Biochemist: The target is an integrase arm-type DNA-binding domain-containing protein from Pseudomonadota, possibly just one domain of it.

Target sequence: MPKDLLSDAKIRTAKPAANRYKLGDGGGLFLSVEKTGSKLWRWKFRLDGKENLFAIGSYPEVSLAEARAARDAARELVKQGINPSQHRKDERQRNIKAAAARKHAEALAQELSFAKVSAAYLAKVKPDYTPGSYRSKESRIRKYLSPKLDTLPITEIGPKEIRPILEVHIPADHEHRFRFNVNTISGPM

Starting minibinder: SNKKEDVAQLFKEILKDILEILLEAVKELKKKSKEDDEDKEEAIELIDKKLKTLFYKNMKAALEEVEETEDEELKEALKEIFDEAAKKS

Co-folded model of the target and the binder:
């Protein structure tokens, strides 16, 4: 079936008339030229024995090439028995829901500081430890972790934040060799 | 020596504390979400995925650091933590 019958020149020079009219591109794609001068891309298709219109968008915001791509994509959906208008609505709703979830996640993450989560953790595990073992765990967290981490959202505690804690308080791979070198004492090594 | 063993044990305990606190964050988030709100449930899943990714990155960085130090006790301690974490994830 003939397709791609329109040119940019024909679209650009199309003027409004007393009644709205259509300029066909083929394959069910046409440009509706409104009395107001608005030029609207639409795609005519059949689904479940019924004729439907898919509103693609306005020229020139949607180019001829973009309108043809939208027609071809919508045709693939129709081949699968999917209404392209409903599919776009569902996709838009899914995107809105995903954006809202990301905003809620960011807000919740800002509320979850290391200080808050570590306090909850300590309260939760307290019955599992003897009093001495619990004090040792609490002291370790407060001495080594809290000074650097308490104000950070828990979602920001990665290797870059942890490494300095380990390097300052737990020597990497060096013994006290520098002490012996600086304070050299004669004798076999 | 006893001093290197004490440092290795301290490293293991600090890293274990950090990792267990990170895992608790998801539980605290779920505890604060008392309503059956689909938007909040999706937000919790996004944070859970991010915290699990962060947990894995922290574990990997710790293992790479120990492999460079040639401290076998630290290597064994980290492998034990990795194995336990893998069972929980």
């Amino acid at each position: 079936m003939p397709k791609d019958l329109l040119s940019d020149a024909k679209i650009r020079t199309a003027k409004p008339a007393a009644n709205r009219y259509k300029l066909g591109d083929g394959g069910g794609l046409f440009l509706s030229v409104e009395k107001t001068g608005s030029k609207l891309w639409r795609w005519k298709f059949r689904l479940d024995g019924k004729e439907n219109l898919f509103a693609i968008g306005s020229y020139p915001e949607v180019s001829l090439a973009e309108a043809r791509a939208a027609r071809d994509a919508a045709r693939e959906l129709v081949k699968q028995g999917i209404n392209p208008s409903q599919h776009r609505k569902d996709e838009r709703q899914r995107n809105i829901k995903a954006a809202a979830a990301r905003k809620h996640a960011e807000a919740l993450a800002q509320e979850l500081s290391f200080a808050k989560v570590s306090a909850a953790y300590l309260a939760k595990v307290k019955p599992d430890y003897t009093p001495g073992s619990y004090r040792s765990k609490e002291s370790r967290i407060r001495k080594y972790l809290s000074p650097k981490l308490d104000t950070l959202p828990i979602t920001e505690i990665g290797p870059k934040e942890i490494r300095p804690i380990l390097e300052v308080h737990i020597p990497a791979d060096h013994e006290h060799r520098f002490r012996f070198n600086v304070n050299t004492i004669s004798g076999p090594m | 020596s006893n001093k290197k063993e004490d440092v290795a044990q301290l490293f293991k305990e600090i890293l274990k504390d950090i990792l267990e606190i990170l895992l608790e964050a998801v539980k605290e988030l779920k505890k604060k979400s008392k309503e059956d709100d689909e938007d909040k449930e999706e937000a919790i899943e996004l944070i859970d995925k991010k915290l699990k990714t962060l947990f894995y990155k922290n574990m990997k960085a710790a293992l790479e650091e120990v492999e460079e130090t040639e401290d076998e006790e630290l290597k064994e301690a980290l492998k034990e933590i990795f194995d336990e974490a893998a069972k929980k994830s």

Where is the site?

Structural biologist: Two binder helices lie across a mostly helical surface, where hydrophobic residues such as Phe114, Ile154 and Ile162 sit among lysines and arginines. Residues numbered 97 and above are the target's; lower numbers here are the binder's. All structures and binding effects come from computational prediction, not measurement.

Biochemist: What does p.Leu10Ala/p.Ala43Leu/p.Leu46Glu do?

Structural biologist: Leu10, in helix 1, rests against the target's Arg140 and Tyr144. In helix 2, Ala43 meets His104 and Ala105, and Leu46 meets Ala101 and Arg102. Predicted binding is weaker. The binder shifts, Leu43 moves to Ala98, Ala101 and Arg102, and Ala10 and Glu46 hardly reach the target. Losing the original leucines' packing may contribute.

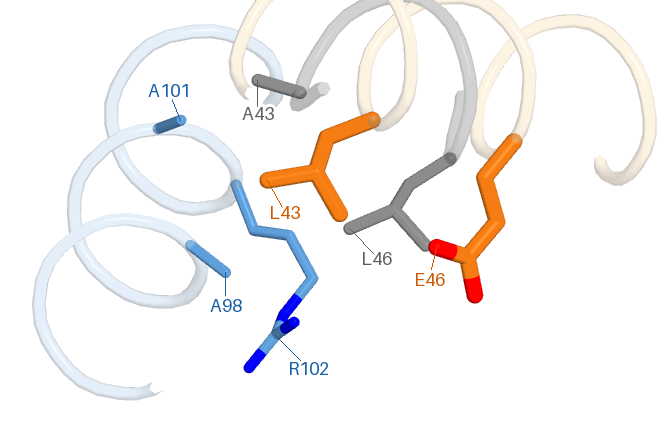
p.Ala43Leu/p.Leu46Glu near target Ala98, Ala101 and Arg102, with the old binder overlaid on the new pose (old side chains gray, new orange, target blue). The close-ups each come from a single predicted structure, whose polar contacts are dashed; the text goes by what most predictions agree on, which may be fewer bonds.

Biochemist: And p.Ala8Arg?

Structural biologist: Ala8, in helix 1, has no stable target contact. The substitution is predicted to be helpful and enters the baseline, the best design so far. Arg8 has no stable contact either, so the contacts leave the gain unexplained.

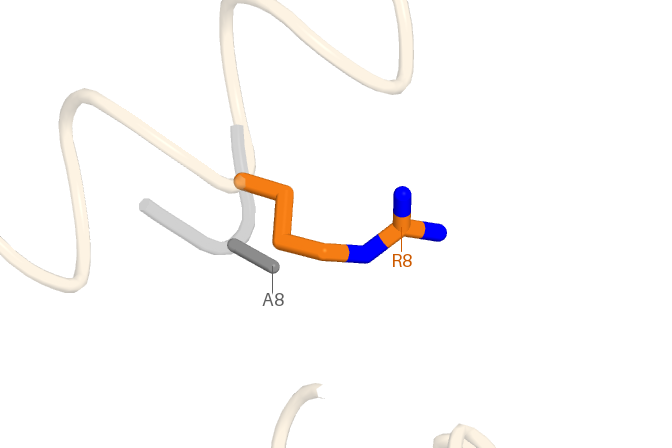
p.Ala8Arg, with no target residue near enough to draw.

Biochemist: What about p.Glu13Gln/p.Lys50Ile/p.Leu54Ile?

Structural biologist: Glu13 forms a salt bridge with target Arg140. In helix 2, Lys50 and Leu54 lean on Thr155, and Leu54 also on Ile157. This design scores far below the baseline. The pose moves: Gln13 hydrogen-bonds to Arg140, Ile50 only grazes Thr155, and Ile54 trades Ile157 for Ile154. The missing charge pair and the beta-branched side chains are both plausible costs.

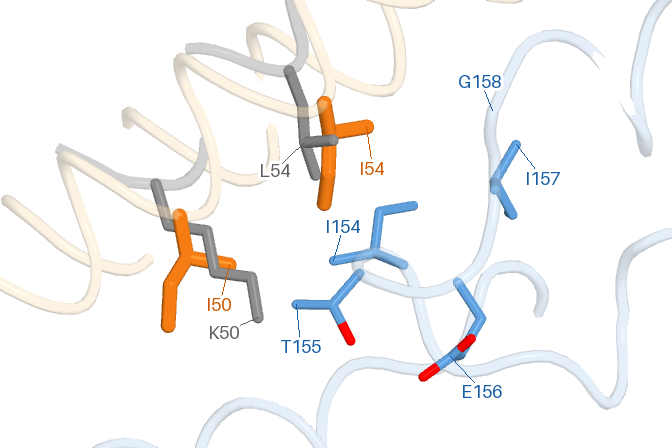
p.Lys50Ile/p.Leu54Ile beside target Ile154, Thr155 and Ile157.

Biochemist: How does p.Lys4Glu/p.Leu15Met/p.Glu68Ala fare?

Structural biologist: The old residues just brush the target's Pro171, Leu166 and Glu175, respectively. Predicted binding is stronger, and all three join the baseline. Met15 settles against Ile162 and Leu166, Glu4 and Ala68 make no lasting contact, and binder Glu38 pairs with Lys97. Methionine's reach may help, as may removing an acid near Glu175, but neither is isolated.

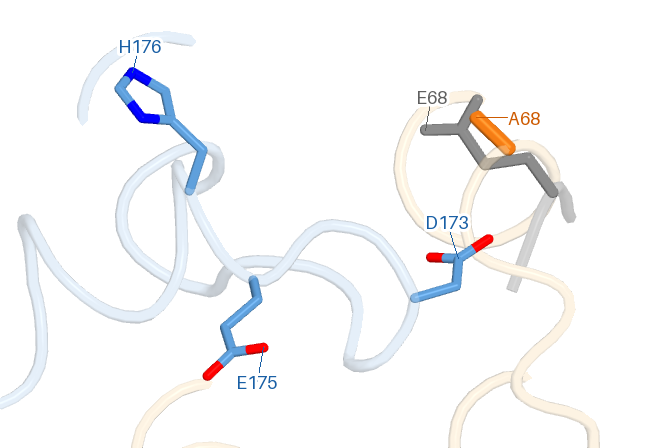
p.Glu68Ala near target Asp173, Glu175 and His176.

Biochemist: Next is p.Lys3Ser/p.Arg8Gln/p.Phe11Val.

Structural biologist: Lys3 and Arg8 have no regular partner, while Phe11 lies against target Leu166 and His169. The set is predicted to be harmful. Ser3 and Gln8 remain free, and Val11 meets Phe178 in a shifted pose. Valine probably cannot fill the ring's place, though losing Arg8 could also matter.

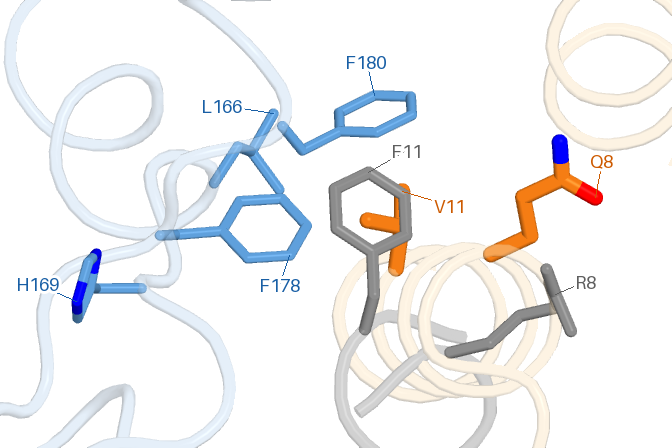
p.Arg8Gln/p.Phe11Val with target Leu166, His169 and Phe178.

Biochemist: And p.Glu24Leu/p.Asp37Ala/p.Asp39Thr?

Structural biologist: Glu24, in helix 1, contacts target Val117 and Tyr121 and forms a salt bridge with Lys124. Asp37 is free in a loop, and Asp39 skims Lys97 and His104. The design scores below the baseline. Leu24 touches Ala120, Tyr121 and Lys124 but cannot pair with the lysine's charge, a likely cost. Ala37 and Thr39 add little.

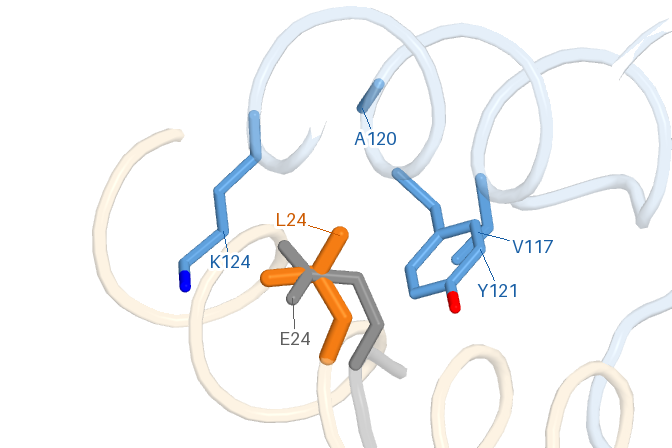
p.Glu24Leu among target Val117, Ala120, Tyr121 and Lys124.

Biochemist: What happens with p.Arg8Asn/p.Ile21His/p.Ala43Phe?

Structural biologist: Arg8 is free, Ile21 nestles among target Phe114, Val117, Ser118, Tyr121 and Ile141, and Ala43 faces His104 and Ala105. Predicted binding is much weaker. The model cannot place this binder reliably, so new contacts are unknown. A polar histidine in a hydrophobic pocket, or a ring in alanine's small space, could be responsible.

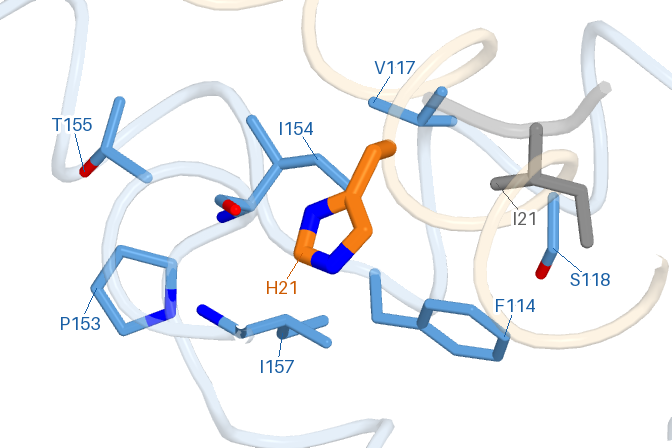
p.Ile21His overlaid on the earlier pose, near target Phe114, Val117 and Ile154.

Biochemist: Then p.Glu13Trp/p.Lys50Thr/p.Asn58Asp?

Structural biologist: Glu13 pairs with target Arg140, and Lys50 rests on Thr155. Asn58 hydrogen-bonds to the backbone of Ile157 and contacts Gly158 and Ile162. These are predicted to be very harmful together. The binder moves, Trp13 lies on Arg140 without a salt bridge, Thr50 grazes Arg102, and Asp58 meets Pro159. The backbone bond disappears, perhaps because aspartate lacks asparagine's amide donor.

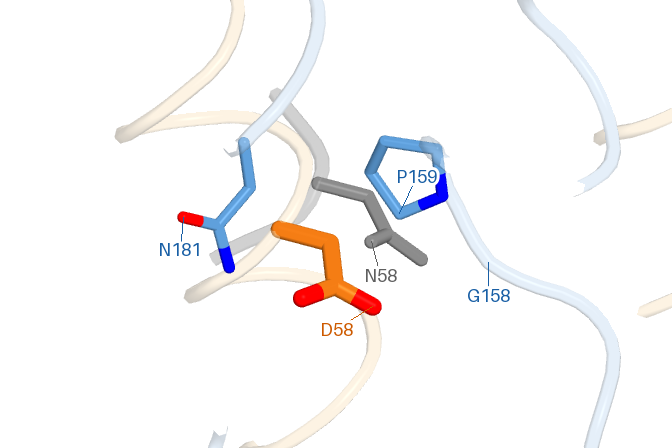
p.Asn58Asp near target Gly158 and Pro159, with the old binder overlaid on the new pose.

Biochemist: What of p.Ile18Thr/p.Leu54Met/p.Ala61Gly?

Structural biologist: Ile18 fits against target Leu145 and Ile162, Leu54 against Thr155 and Ile157, and Ala61 against Pro159. The result scores well below the baseline. In an altered pose, Thr18 scarcely reaches its partners, Met54 keeps only Ile157, and Gly61 loses contact. Thinner hydrophobic packing is the likely cause, and glycine may also loosen the helix.

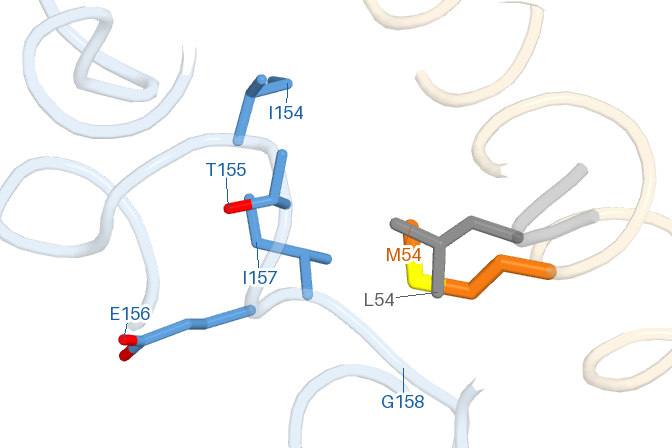
p.Leu54Met beside target Ile154, Thr155 and Ile157.

Biochemist: And p.Glu13Ile by itself?

Structural biologist: Glu13 both packs against target Arg140 and pairs with its charge. Predicted binding is weaker. Ile13 keeps the packing without the salt bridge, which glutamine and tryptophan also lack. This single substitution suggests that the charge itself matters.

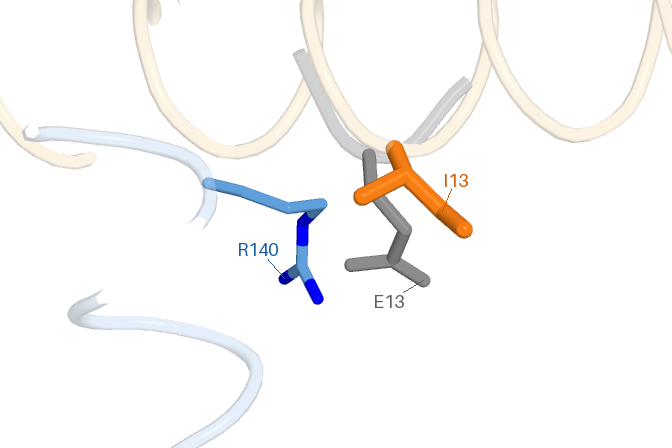
p.Glu13Ile beside target Arg140.

Biochemist: How about p.Leu10Tyr/p.Ile14Tyr/p.Ala25Val?

Structural biologist: Leu10 and Ile14 share the target's Arg140 and Tyr144, while Ala25 meets Val117 and Ile154. The predicted harm is large. Val25 keeps its partners and Tyr14 adds Ile165 and Leu166, but Tyr10 loses contact, the binder shifts, and Met15 leaves Leu166. The rings may be too bulky to sit together here.

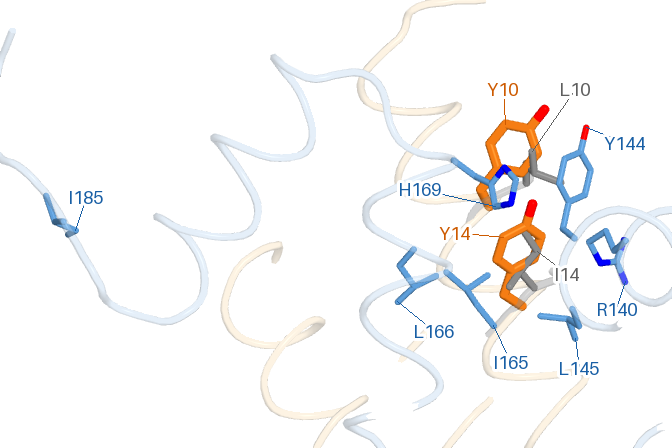
p.Leu10Tyr/p.Ile14Tyr near target Arg140, Tyr144, Ile165 and Leu166.

Biochemist: What does p.Val7Tyr/p.Asp39Tyr/p.Glu42Ala give?

Structural biologist: Val7 lightly touches target His169 and Ile170, Asp39 brushes Lys97 and His104, and Glu42 brushes Lys97 and Ala101. It scores below the baseline. Tyr7 finds no stable partner, Tyr39 lies on Lys97 and Ala100, and Ala42 grazes Ala101. Removing acids near Lys97 may hurt, and binder Glu64 also loses its salt bridge with Arg163.

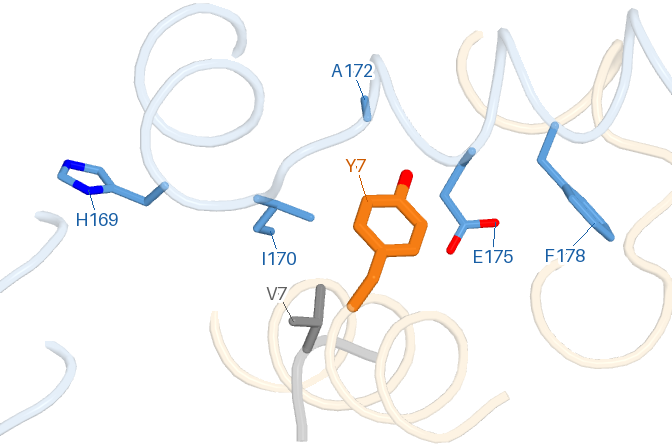
p.Val7Tyr near target His169 and Ile170.

Biochemist: And p.Val7Glu/p.Leu51Ile/p.Thr69Ala?

Structural biologist: Val7 skims target His169 and Ile170, Leu51 rests on Ile154 and Thr155, and Thr69 just reaches Asp173. This design scores above the baseline and replaces it. Glu7 hydrogen-bonds to His169 and contacts Pro171, which Glu4 now meets too. Ile51 and Ala69 touch the target only lightly. The polar bond to this target loop may explain the gain, though the three substitutions are not separated.

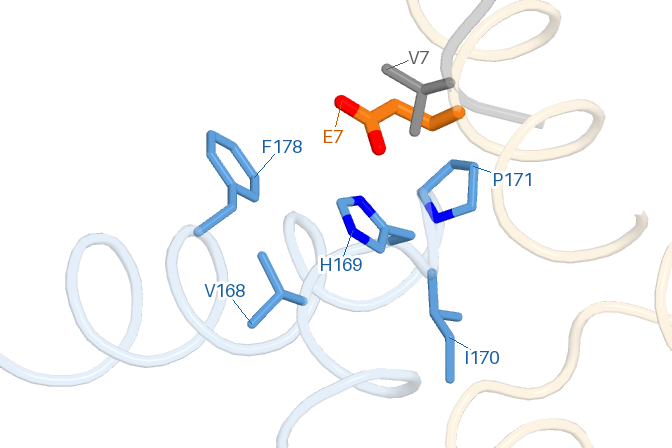
p.Val7Glu beside target His169, Ile170 and Pro171.

Biochemist: What about p.Ile18Val/p.Glu24Trp/p.Ala43Asp?

Structural biologist: Ile18 contacts target Leu145 and Ile162, Glu24 pairs with Lys124, and Ala43 faces His104 and Ala105. Predicted binding is far weaker. Val18 keeps its partners, Asp43 hydrogen-bonds to His104, and Trp24 spreads over Val117, Ala120, Tyr121 and Lys124. However, the salt bridge goes, and binder Met15, Ile21 and Ala25 lose hydrophobic contacts, which probably outweighs the additions.

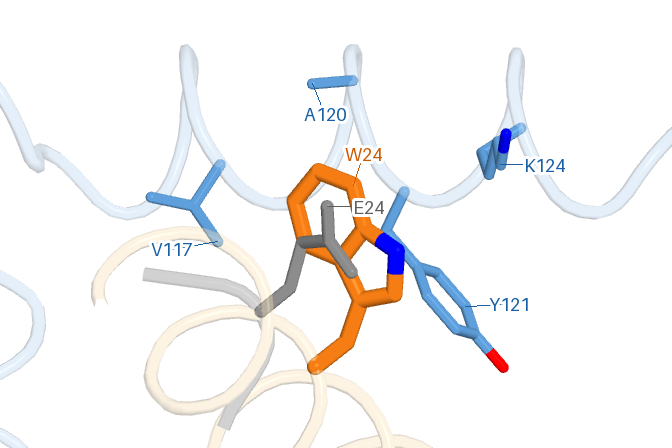
p.Glu24Trp against target Val117, Ala120, Tyr121 and Lys124.

Biochemist: Then p.Phe11Gln/p.Glu24Leu/p.Lys40Ala?

Structural biologist: Phe11 covers target Leu166, His169 and Ile170, Glu24 pairs with Lys124, and Lys40 leans on His104. The combination is predicted to be strongly harmful. The pose changes, Gln11 hydrogen-bonds to the Leu166 backbone, Leu24 meets Ala120 and Tyr121, and Ala40 loses contact. That bond seems a poor exchange for aromatic packing and a salt bridge.

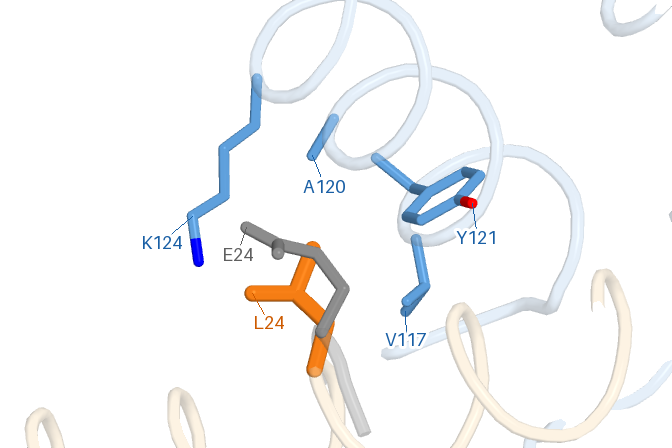
p.Glu24Leu near target Ala120, Tyr121 and Lys124.

Biochemist: And p.Glu20Met?

Structural biologist: Glu20, in helix 1, lies against target Tyr121 and hydrogen-bonds to it. The substitution is predicted to be harmless, scoring about the same, and the baseline keeps Glu20. Met20 preserves the packing, suggesting that the hydrogen bond is dispensable.

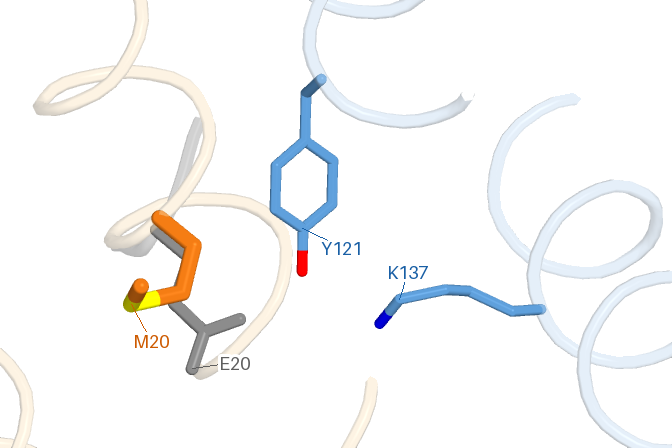
p.Glu20Met near target Tyr121 and Lys137.

Biochemist: Which design is best overall?

Structural biologist: The one carrying p.Lys4Glu/p.Val7Glu/p.Ala8Arg/p.Leu15Met/p.Leu51Ile/p.Glu68Ala/p.Thr69Ala. It scores far above the start, with a confidently predicted interface in which Arg8 now touches target Pro171.

Final sequence: SNKEEDERQLFKEIMKDILEILLEAVKELKKKSKEDDEDKEEAIELIDKKIKTLFYKNMKAALEEVEAAEDEELKEALKEIFDEAAKKS

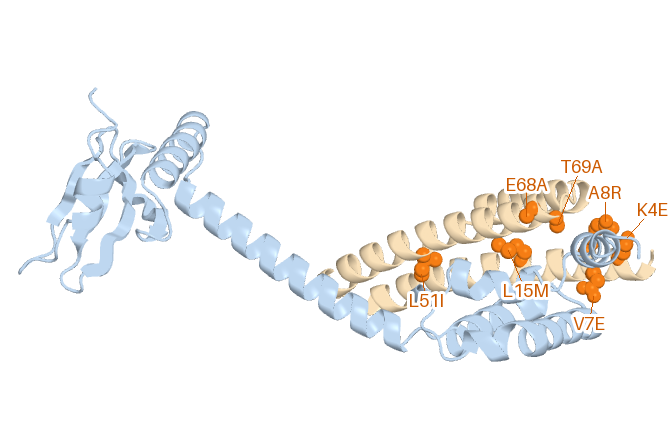
The final complex, target pale blue and binder pale orange, with side chains that differ from the start as orange spheres.

Biochemist: So what does this target want from a binder?

Structural biologist: The predictions favor a hydrophobic stripe along helix 1: Leu10 and Ile14 on target Tyr144, aromatic Phe11 and flexible Met15 on Leu166, Ile18 on Leu145 and Ile162, and Ile21 by Phe114. Helix 2 adds small Ala43 by Ala105, Leu46 and Leu54 for packing, and the Asn58 amide for the Ile157 backbone.

Around that stripe, they favor acids: Glu13 and Asp17 for target Arg140, Glu24 for Lys124, and Glu7 for His169. Arg8 is favored too, and position 20 tolerates methionine.

They argue against removing the charge at 13 or 24, shrinking the hydrophobic residues or making them polar, and adding bulk at 10, 14 or 43. Only positions 8, 13 and 20 are changed alone, so the other preferences are less certain.